The surface covered by the binder was a largely hydrophobic face of the C-terminal helix of a bacterial PadR family transcriptional regulator, with charged residues at either end and a stretch near the target's N-terminus alongside it. The binder was a 63-residue minibinder of three helices. All structures and binding outcomes described here were predicted by computation, and none came from an experiment.

Target sequence: MPNRNPEMLRGTVELLILTALSRGRHHGFGIARWLEETSDDHLQLEEGSLYPALHRMERRGWLEAEWGISDNRRQVKLYRLTSLGRARLRSETEGWTAFAAAIGKVLQAAEAG

Starting binder sequence: MSFAELKRQAERAFERAFDEGERASPPDSSLGRLLRDPESRRELERAFVAIFERRLRRRLRAQ

The two are predicted to dock like this:
């Protein structure tokens, strides 16, 4: 992969995790799998990026964890968004939506005329 | 207007959108961090220009 600013990558990973958890609780593997499946494998969270991000986000109060039982009856840590995490996701989504709309207008000009 | 002129116009419009996105985004937001990273910003601009070119060529073929 091309060299990337670590702080930029951290923010991207955090947004992806917020998005994955917006639909409900997930254990760590489930978060990564959901993102891969939803993006047709274009978005892949490496374990070395995923779990440190989960820990930071939990400390910030954006998500919380509880222990539950997986489908194969093993104890797993399940993550869910808090109200602060949902507010952060909304703010991030609003910014991206406005940006995407501006880009979309330029792209539509290629088809007009 | 030529293909080249339309492409330059789109490039300027993309730059304006990127500048506004940067001004409007908190520095610690994902978009703010992306637009303030020169390499990522340049890669994203290239991707949008490529999409613009593909759509424009498709339109011109249909005409």
């Amino acid at each position: 992969m091309p060299n990337r600013n670590p702080e930029m990558l951290r923010g991207t990973v955090e947004l992806l995790i917020l998005t994955a958890l917006s639909r409900g609780r997930h254990h760590g593997f489930g978060i990564a799998r959901w993102l891969e499946e939803t993006s047709d494998d274009h978005l892949q969270l490496e374990e070395g990026s995923l779990y440190p991000a989960l820990h930071r986000m939990e400390r910030r109060g954006w998500l919380e964890a509880e222990w539950g039982i997986s489908d194969n009856r093993r104890q797993v840590k399940l993550y869910r968004l808090t109200s602060l995490g949902r507010a952060r996701l909304r703010s991030e989504t609003e910014g991206w939506t406005a940006f995407a709309a501006a880009i979309g207008k330029v792209l539509q000009a290629a088809e007009a005329g | 207007m030529s293909f080249a002129e339309l492409k330059r116009q789109a490039e300027r419009a993309f730059e304006r959108a990127f500048d506004e996105g940067e001004r409007a985004s908190p520095p610690d937001s994902s978009l703010g961090r992306l637009l303030r990273d020169p390499e990522s910003r340049r890669e994203l601009e290239r991707a949008f220009v490529a999409i613009f070119e593909r759509r424009l060529r498709r339109r011109l073929r249909a005409q």

In the starting model, binder residues A13, F14 and F18 of helix 1, L31, L34 and L35 of helix 2, and L44, F48, I51 and F52 of helix 3 enclosed a ridge formed by target W96, F99, I103, V106, L107 and A110. At one end, binder D28 and S30 made polar contacts with target R88 and E92. At the other, binder R55 and R59 met the target's C-terminal residues. Each design was made from, and compared with, the best sequence up to that point, called the parent sequence.

The first design carried F14→Y/F18→L/S29→L. Binder F14 had rested against target I103, V106 and L107, and F18 against F99 and I103, while loop residue S29 only grazed R88 and E92. Predicted binding was greatly reduced, and the binder could not be placed reliably. A smaller side chain at 18 may have left the ridge poorly covered, although the three effects could not be separated.

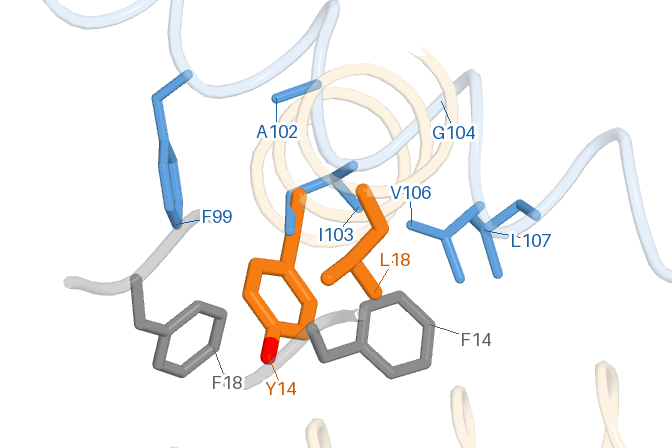
F14→Y and F18→L overlaid on the parent pose near target F99, I103, V106 and L107, with old side chains gray, new ones orange and target residues blue. Dashes in these pictures mark polar contacts in a single prediction; the text follows the consensus of the predictions, so the two can differ.

E43→D/L44→M/F52→Y altered helix 3, where binder E43 had formed a salt bridge with target R4, L44 had touched F99, and F52 had covered V106, L107 and A110. Predicted binding was essentially unchanged, and the starting sequence remained the parent. D43 and M44 had no stable partners and Y52 kept only target A110, suggesting that the lost contacts contributed little.

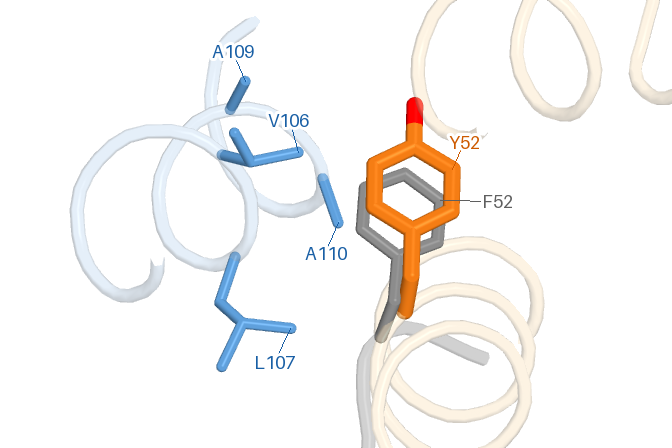
F52→Y beside target V106, L107, A109 and A110.

Q63→K changed the binder's last residue, which had no persistent contact with the target. The modelled interaction was about as strong as before, and the substitution was not kept. The lysine also found no partner. A salt bridge appeared between binder E39 and target R4, without evident benefit.

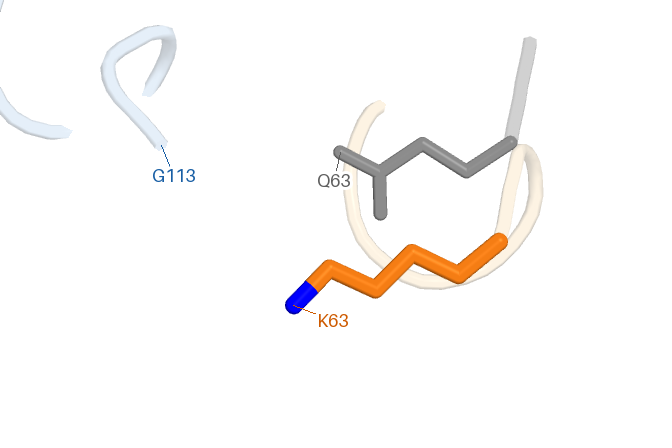
Q63→K near target G113.

In R33→Q/L34→I/F48→L, two substitutions fell in helix 2 and one in helix 3. Binder R33 had touched target M8 and hydrogen-bonded to the backbone of E7, L34 had lain against M8 and W96, and F48 against F99 and I103. The modelled interface improved, and this design became the parent sequence.

Q33 now lay against target L9 and hydrogen-bonded to the backbone of R10 and G11, while I34 kept W96 and L48 kept I103. Binder S30 gained a hydrogen bond to target T12, though its side-chain bond to E92 was lost, as were the D28 backbone bond to target R88 and the E43 salt bridge. A glutamine amide can both donate and accept hydrogen bonds, which may suit this stretch of backbone, but no single substitution could be credited.

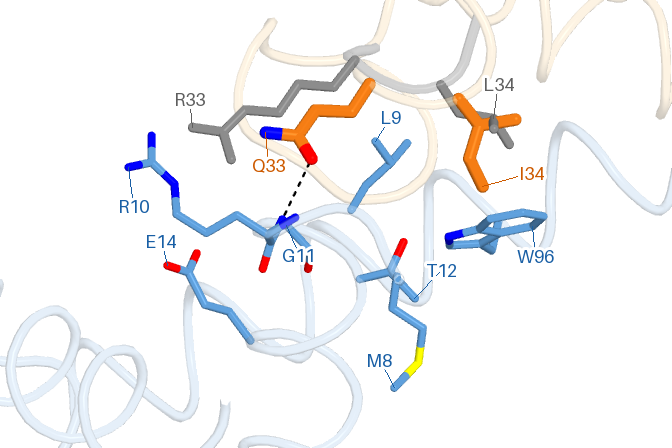
R33→Q and L34→I with target M8 through T12 and W96.

Next came F14→Y/A17→I/I34→V. Binder F14 had contacted target I103, V106 and L107, its helix 1 neighbour A17 had scarcely reached F99, A102 and I103, and I34 had leaned on W96. There was no clear predicted gain or loss, so the parent stood. I17 packed against all three nearby residues and V34 held W96, but Y14 lost L107, and binder A13 and F18 lost V106 and I103 respectively. The added packing may have been offset by these losses.

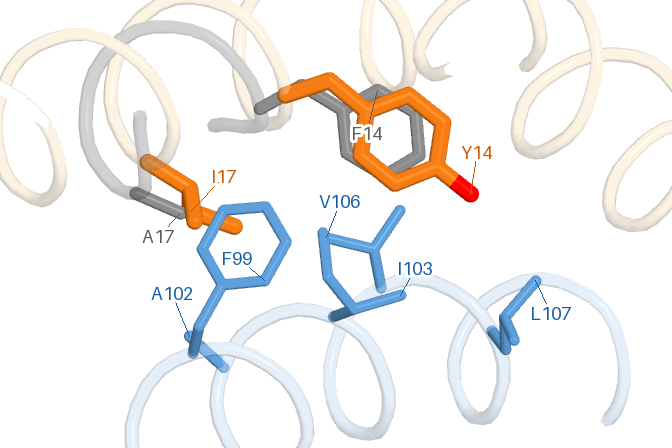
F14→Y and A17→I facing target F99, A102, I103, V106 and L107.

The single substitution I34→A shortened the helix 2 side chain that had rested on target W96. This design was predicted to bind far more weakly. Alanine made no lasting contact, binder Q33 lost target L9 and its bond to R10, and binder S30 lost L15. Since leucine, isoleucine and valine had all reached W96, position 34 seemed to need hydrophobic bulk, both to cover the tryptophan and to seat its neighbours.

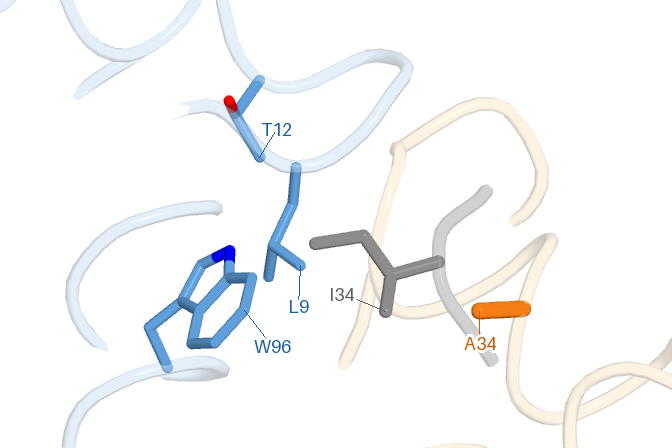
I34→A with target L9, T12 and W96.

S30→D/L31→M/L48→K involved helices 2 and 3. Binder S30 had sat against target T12 and L15, hydrogen-bonding to T12 and, through its own backbone, to E92. L31 had touched target W96 and F99, and L48 had touched I103. A large predicted loss followed, with no dependable binding pose. Either new charge could have been responsible, the aspartate near acidic E92 or the lysine against the hydrophobic ridge.

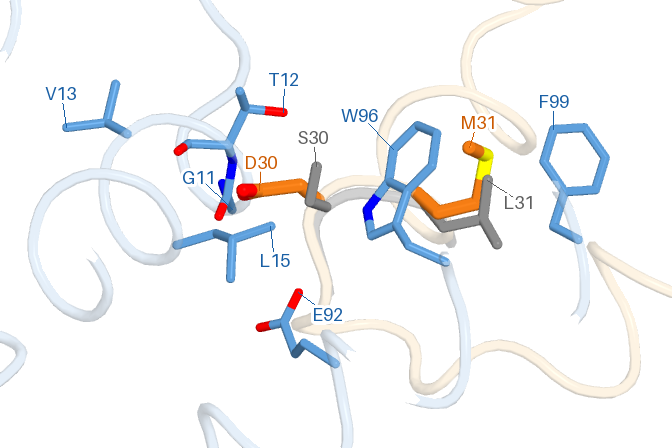
S30→D and L31→M overlaid on the parent pose near target T12, L15, E92, W96 and F99.

With F14→Y/F18→W/S29→R, the positions of the first design changed again. The two binder phenylalanines had together covered target F99, I103, V106 and L107, and S29 in this parent lay against E92. The modelled interaction became much weaker, and no convincing complex emerged. Y14 had been tolerated in another combination, so suspicion fell more on the bulky tryptophan or the loop arginine, which would sit near target R88.

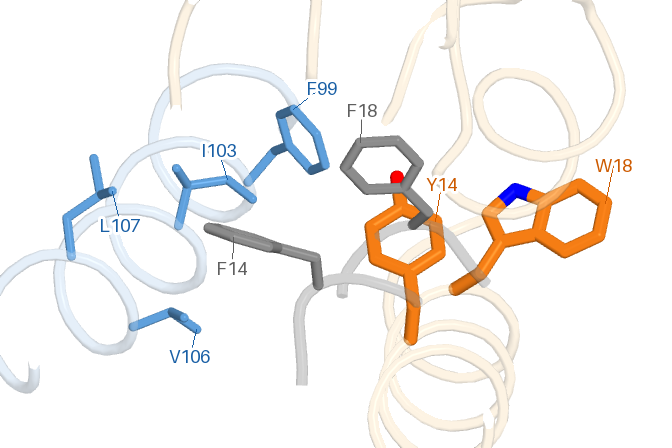
F14→Y and F18→W superimposed on the parent pose beside target F99, I103, V106 and L107.

A13→L/L31→I/R59→Q placed one substitution in each helix. Binder A13 had touched target V106, L31 had met W96 and F99, and R59 had lain along the C-terminus, hydrogen-bonding to the backbone of A109, A110 and A112. Predicted binding fell sharply, leaving the binder's position uncertain. Crowding at 13 or a poorly fitting β-branched side chain at 31 was plausible, but there were no contacts from which to judge.

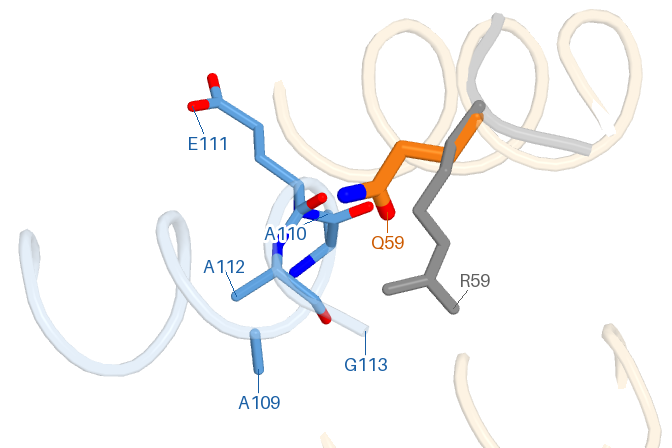
R59→Q overlaid on the parent pose near target A109 through G113.

The design Q33→K/E43→Q/L56→A replaced the glutamine that had engaged target L9, R10 and G11. In binder helix 3, E43 had no regular partner and L56 only brushed target A110. Predicted binding was reduced. K33 made no stable contact, and binder S30 traded its hydrogen bond with target T12 for one with E92. Loss of the glutamine's backbone bonds was the likeliest cause, since the other two positions had hardly engaged the target.

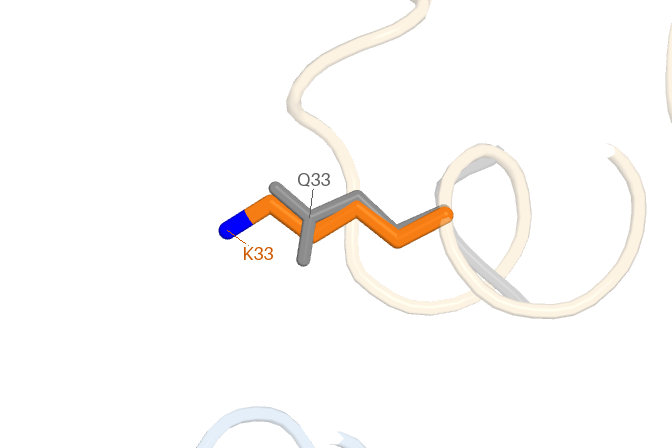
Q33→K with the parent binder overlaid on the new pose, and no target residue near enough to be drawn.

S30→D was then made alone, at the serine that had nestled among target T12, L15 and E92. The modelled interface deteriorated severely, and no reliable pose remained. This substitution was therefore sufficient for a large loss, probably because it forced a larger, negatively charged group into a tight site beside a glutamate.

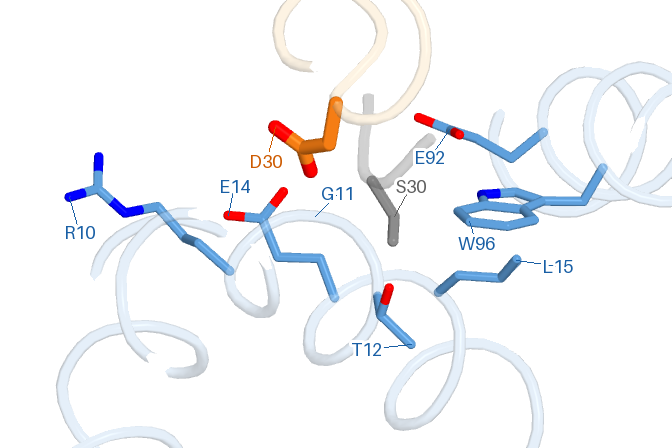
S30→D among target T12, E14, L15, E92 and W96.

In F18→L/L31→F/L56→P, the original binder residues had contacted target F99 and I103 from position 18, W96 and F99 from 31, and A110, faintly, from 56. The design was predicted to bind much more weakly and had no well-defined placement. Each change offered a possible reason: less ridge coverage at 18, crowding against the target's aromatic rings at 31, and a proline disrupting helix 3.

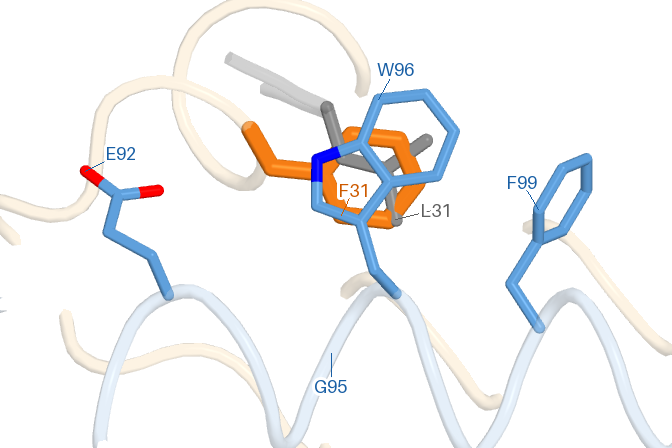
L31→F with target E92, G95, W96 and F99.

R59→A removed the helix 3 arginine that had run along target A110 through G113 and hydrogen-bonded to the backbone there. Predicted binding stayed about the same, and the parent was retained. A59 touched only target E111, while binder L56 settled against A110. The arginine's bonds thus appeared dispensable, perhaps because an exposed chain end is readily satisfied by water. This also made R59→Q a less likely cause of the earlier loss.

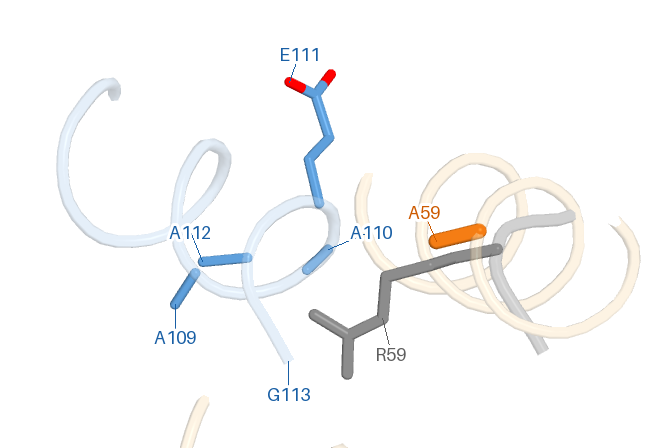
R59→A beside target A109 through G113.

F18→V/Q33→N/L48→E followed. Binder F18 had covered target F99 and I103, Q33 had bonded to the backbone of R10 and G11, and L48 had rested on I103. The result was a large predicted loss. The binder shifted, with V18 scarcely reaching F99 and N33 touching target E7, while E48 stayed against I103. Binder F14 slid from I103 and V106 to F99, and D28 lost its salt bridge to target R88. Shorter side chains and a charge on the ridge may all have contributed.

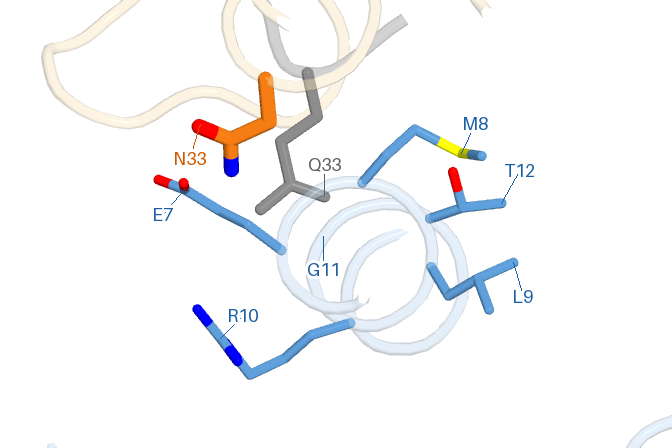
Q33→N with target E7 through T12.

F14→R/L35→V/L48→I changed three binder residues on the ridge, where F14 had met target I103, V106 and L107, L35 had met F99, and L48 had met I103. The modelled interaction got far weaker. R14 only skimmed I103 and V106, and V35 lost contact, whereas I48 still reached I103. Lost hydrophobic packing at 14 and 35 was the most likely explanation.

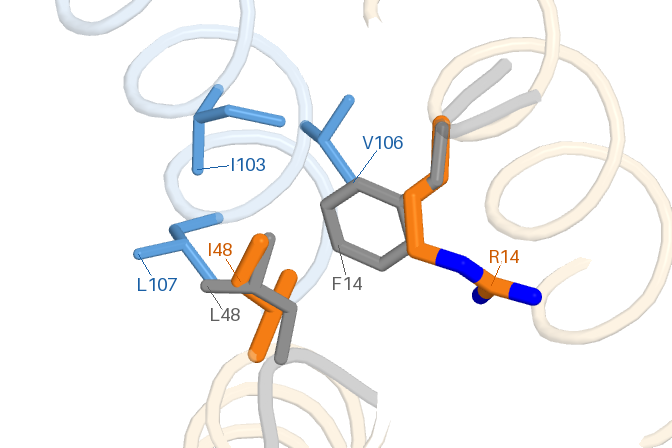
F14→R and L48→I facing target I103, V106 and L107.

S25→N lay in the loop between binder helices 1 and 2, where the serine had made no consistent target contact. Predicted binding was improved, and the design became the parent sequence. N25 only grazed target G95, but the backbone of binder D28 regained its hydrogen bond to R88. So slight a direct contact hardly explained the gain; asparagine may instead have favored a loop shape that positioned D28.

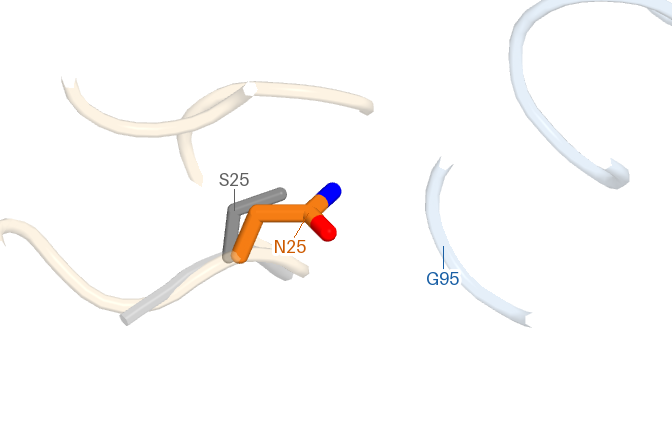
S25→N near target G95.

G21→H added a side chain at a helix 1 position that had not engaged the target. The modelled interaction was neither clearly stronger nor weaker, and the histidine was not carried forward. It packed against target A98 and F99, so, as in the design containing I17, extra contact along this edge brought no net benefit.

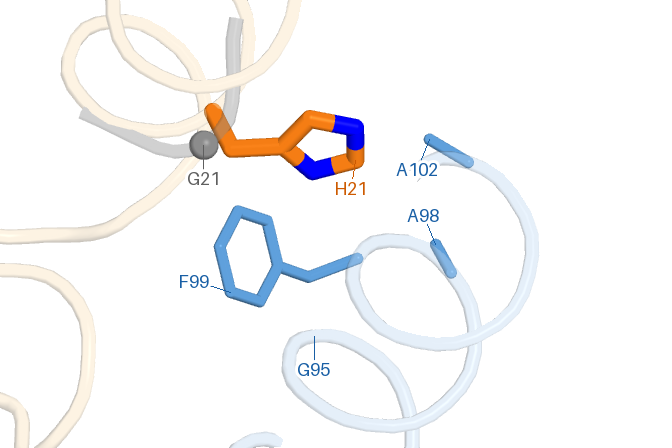
G21→H with target G95, A98, F99 and A102.

In S30→R/L35→M/L56→F, binder S30 had hydrogen-bonded to target T12, W96 and E92 while touching L15, L35 had lain on F99, and L56 had just reached A110. Predicted binding dropped steeply, and no trustworthy pose was found. Arginine was probably too large for the serine's site, in keeping with the aspartate result, though the other substitutions could have contributed.

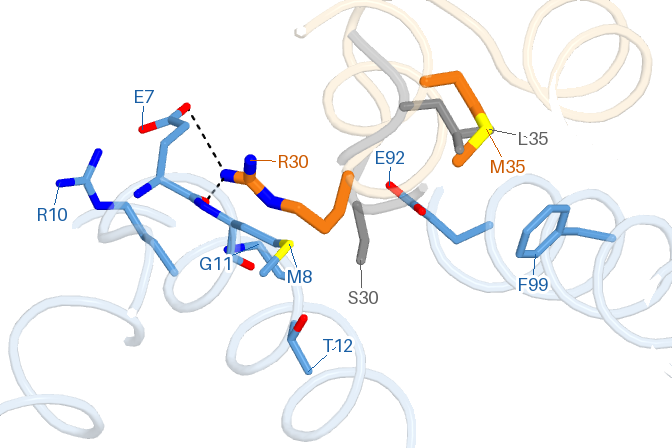
S30→R and L35→M near target G11, T12, E92 and F99.

The best design overall carried S25→N/R33→Q/L34→I/F48→L. It was predicted to bind far more tightly than the starting sequence, and its interface was modelled with confidence.

Final binder sequence: MSFAELKRQAERAFERAFDEGERANPPDSSLGQILRDPESRRELERALVAIFERRLRRRLRAQ

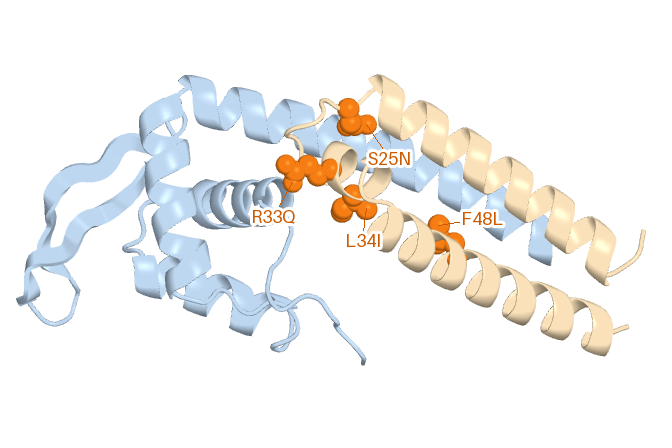
The whole final complex, with the target pale blue, the binder pale orange and the side chains that differ from the start as orange spheres.

The predictions favored a close hydrophobic fit over target W96, F99, I103, V106 and L107. On the binder, that meant aromatic rings at 14 and 18, leucines at 31 and 35, an aliphatic side chain larger than alanine at 34, and a hydrophobic residue such as leucine at 48. Of these, only position 34 was changed in isolation. Beside the ridge, the predictions favored a small serine at 30 between target T12 and E92, glutamine at 33 against the backbone of R10 and G11, and asparagine at 25 in the loop that presented D28 to target R88.

The clearest things to avoid were aspartate at binder position 30 and alanine at 34. Combined substitutions also argued against charges at 14 or 48, arginine at 30, and replacing F18, L31 or Q33. Extra packing from 17 or 21, and polar contacts with target R4 or the target's C-terminal backbone, made little difference to predicted binding.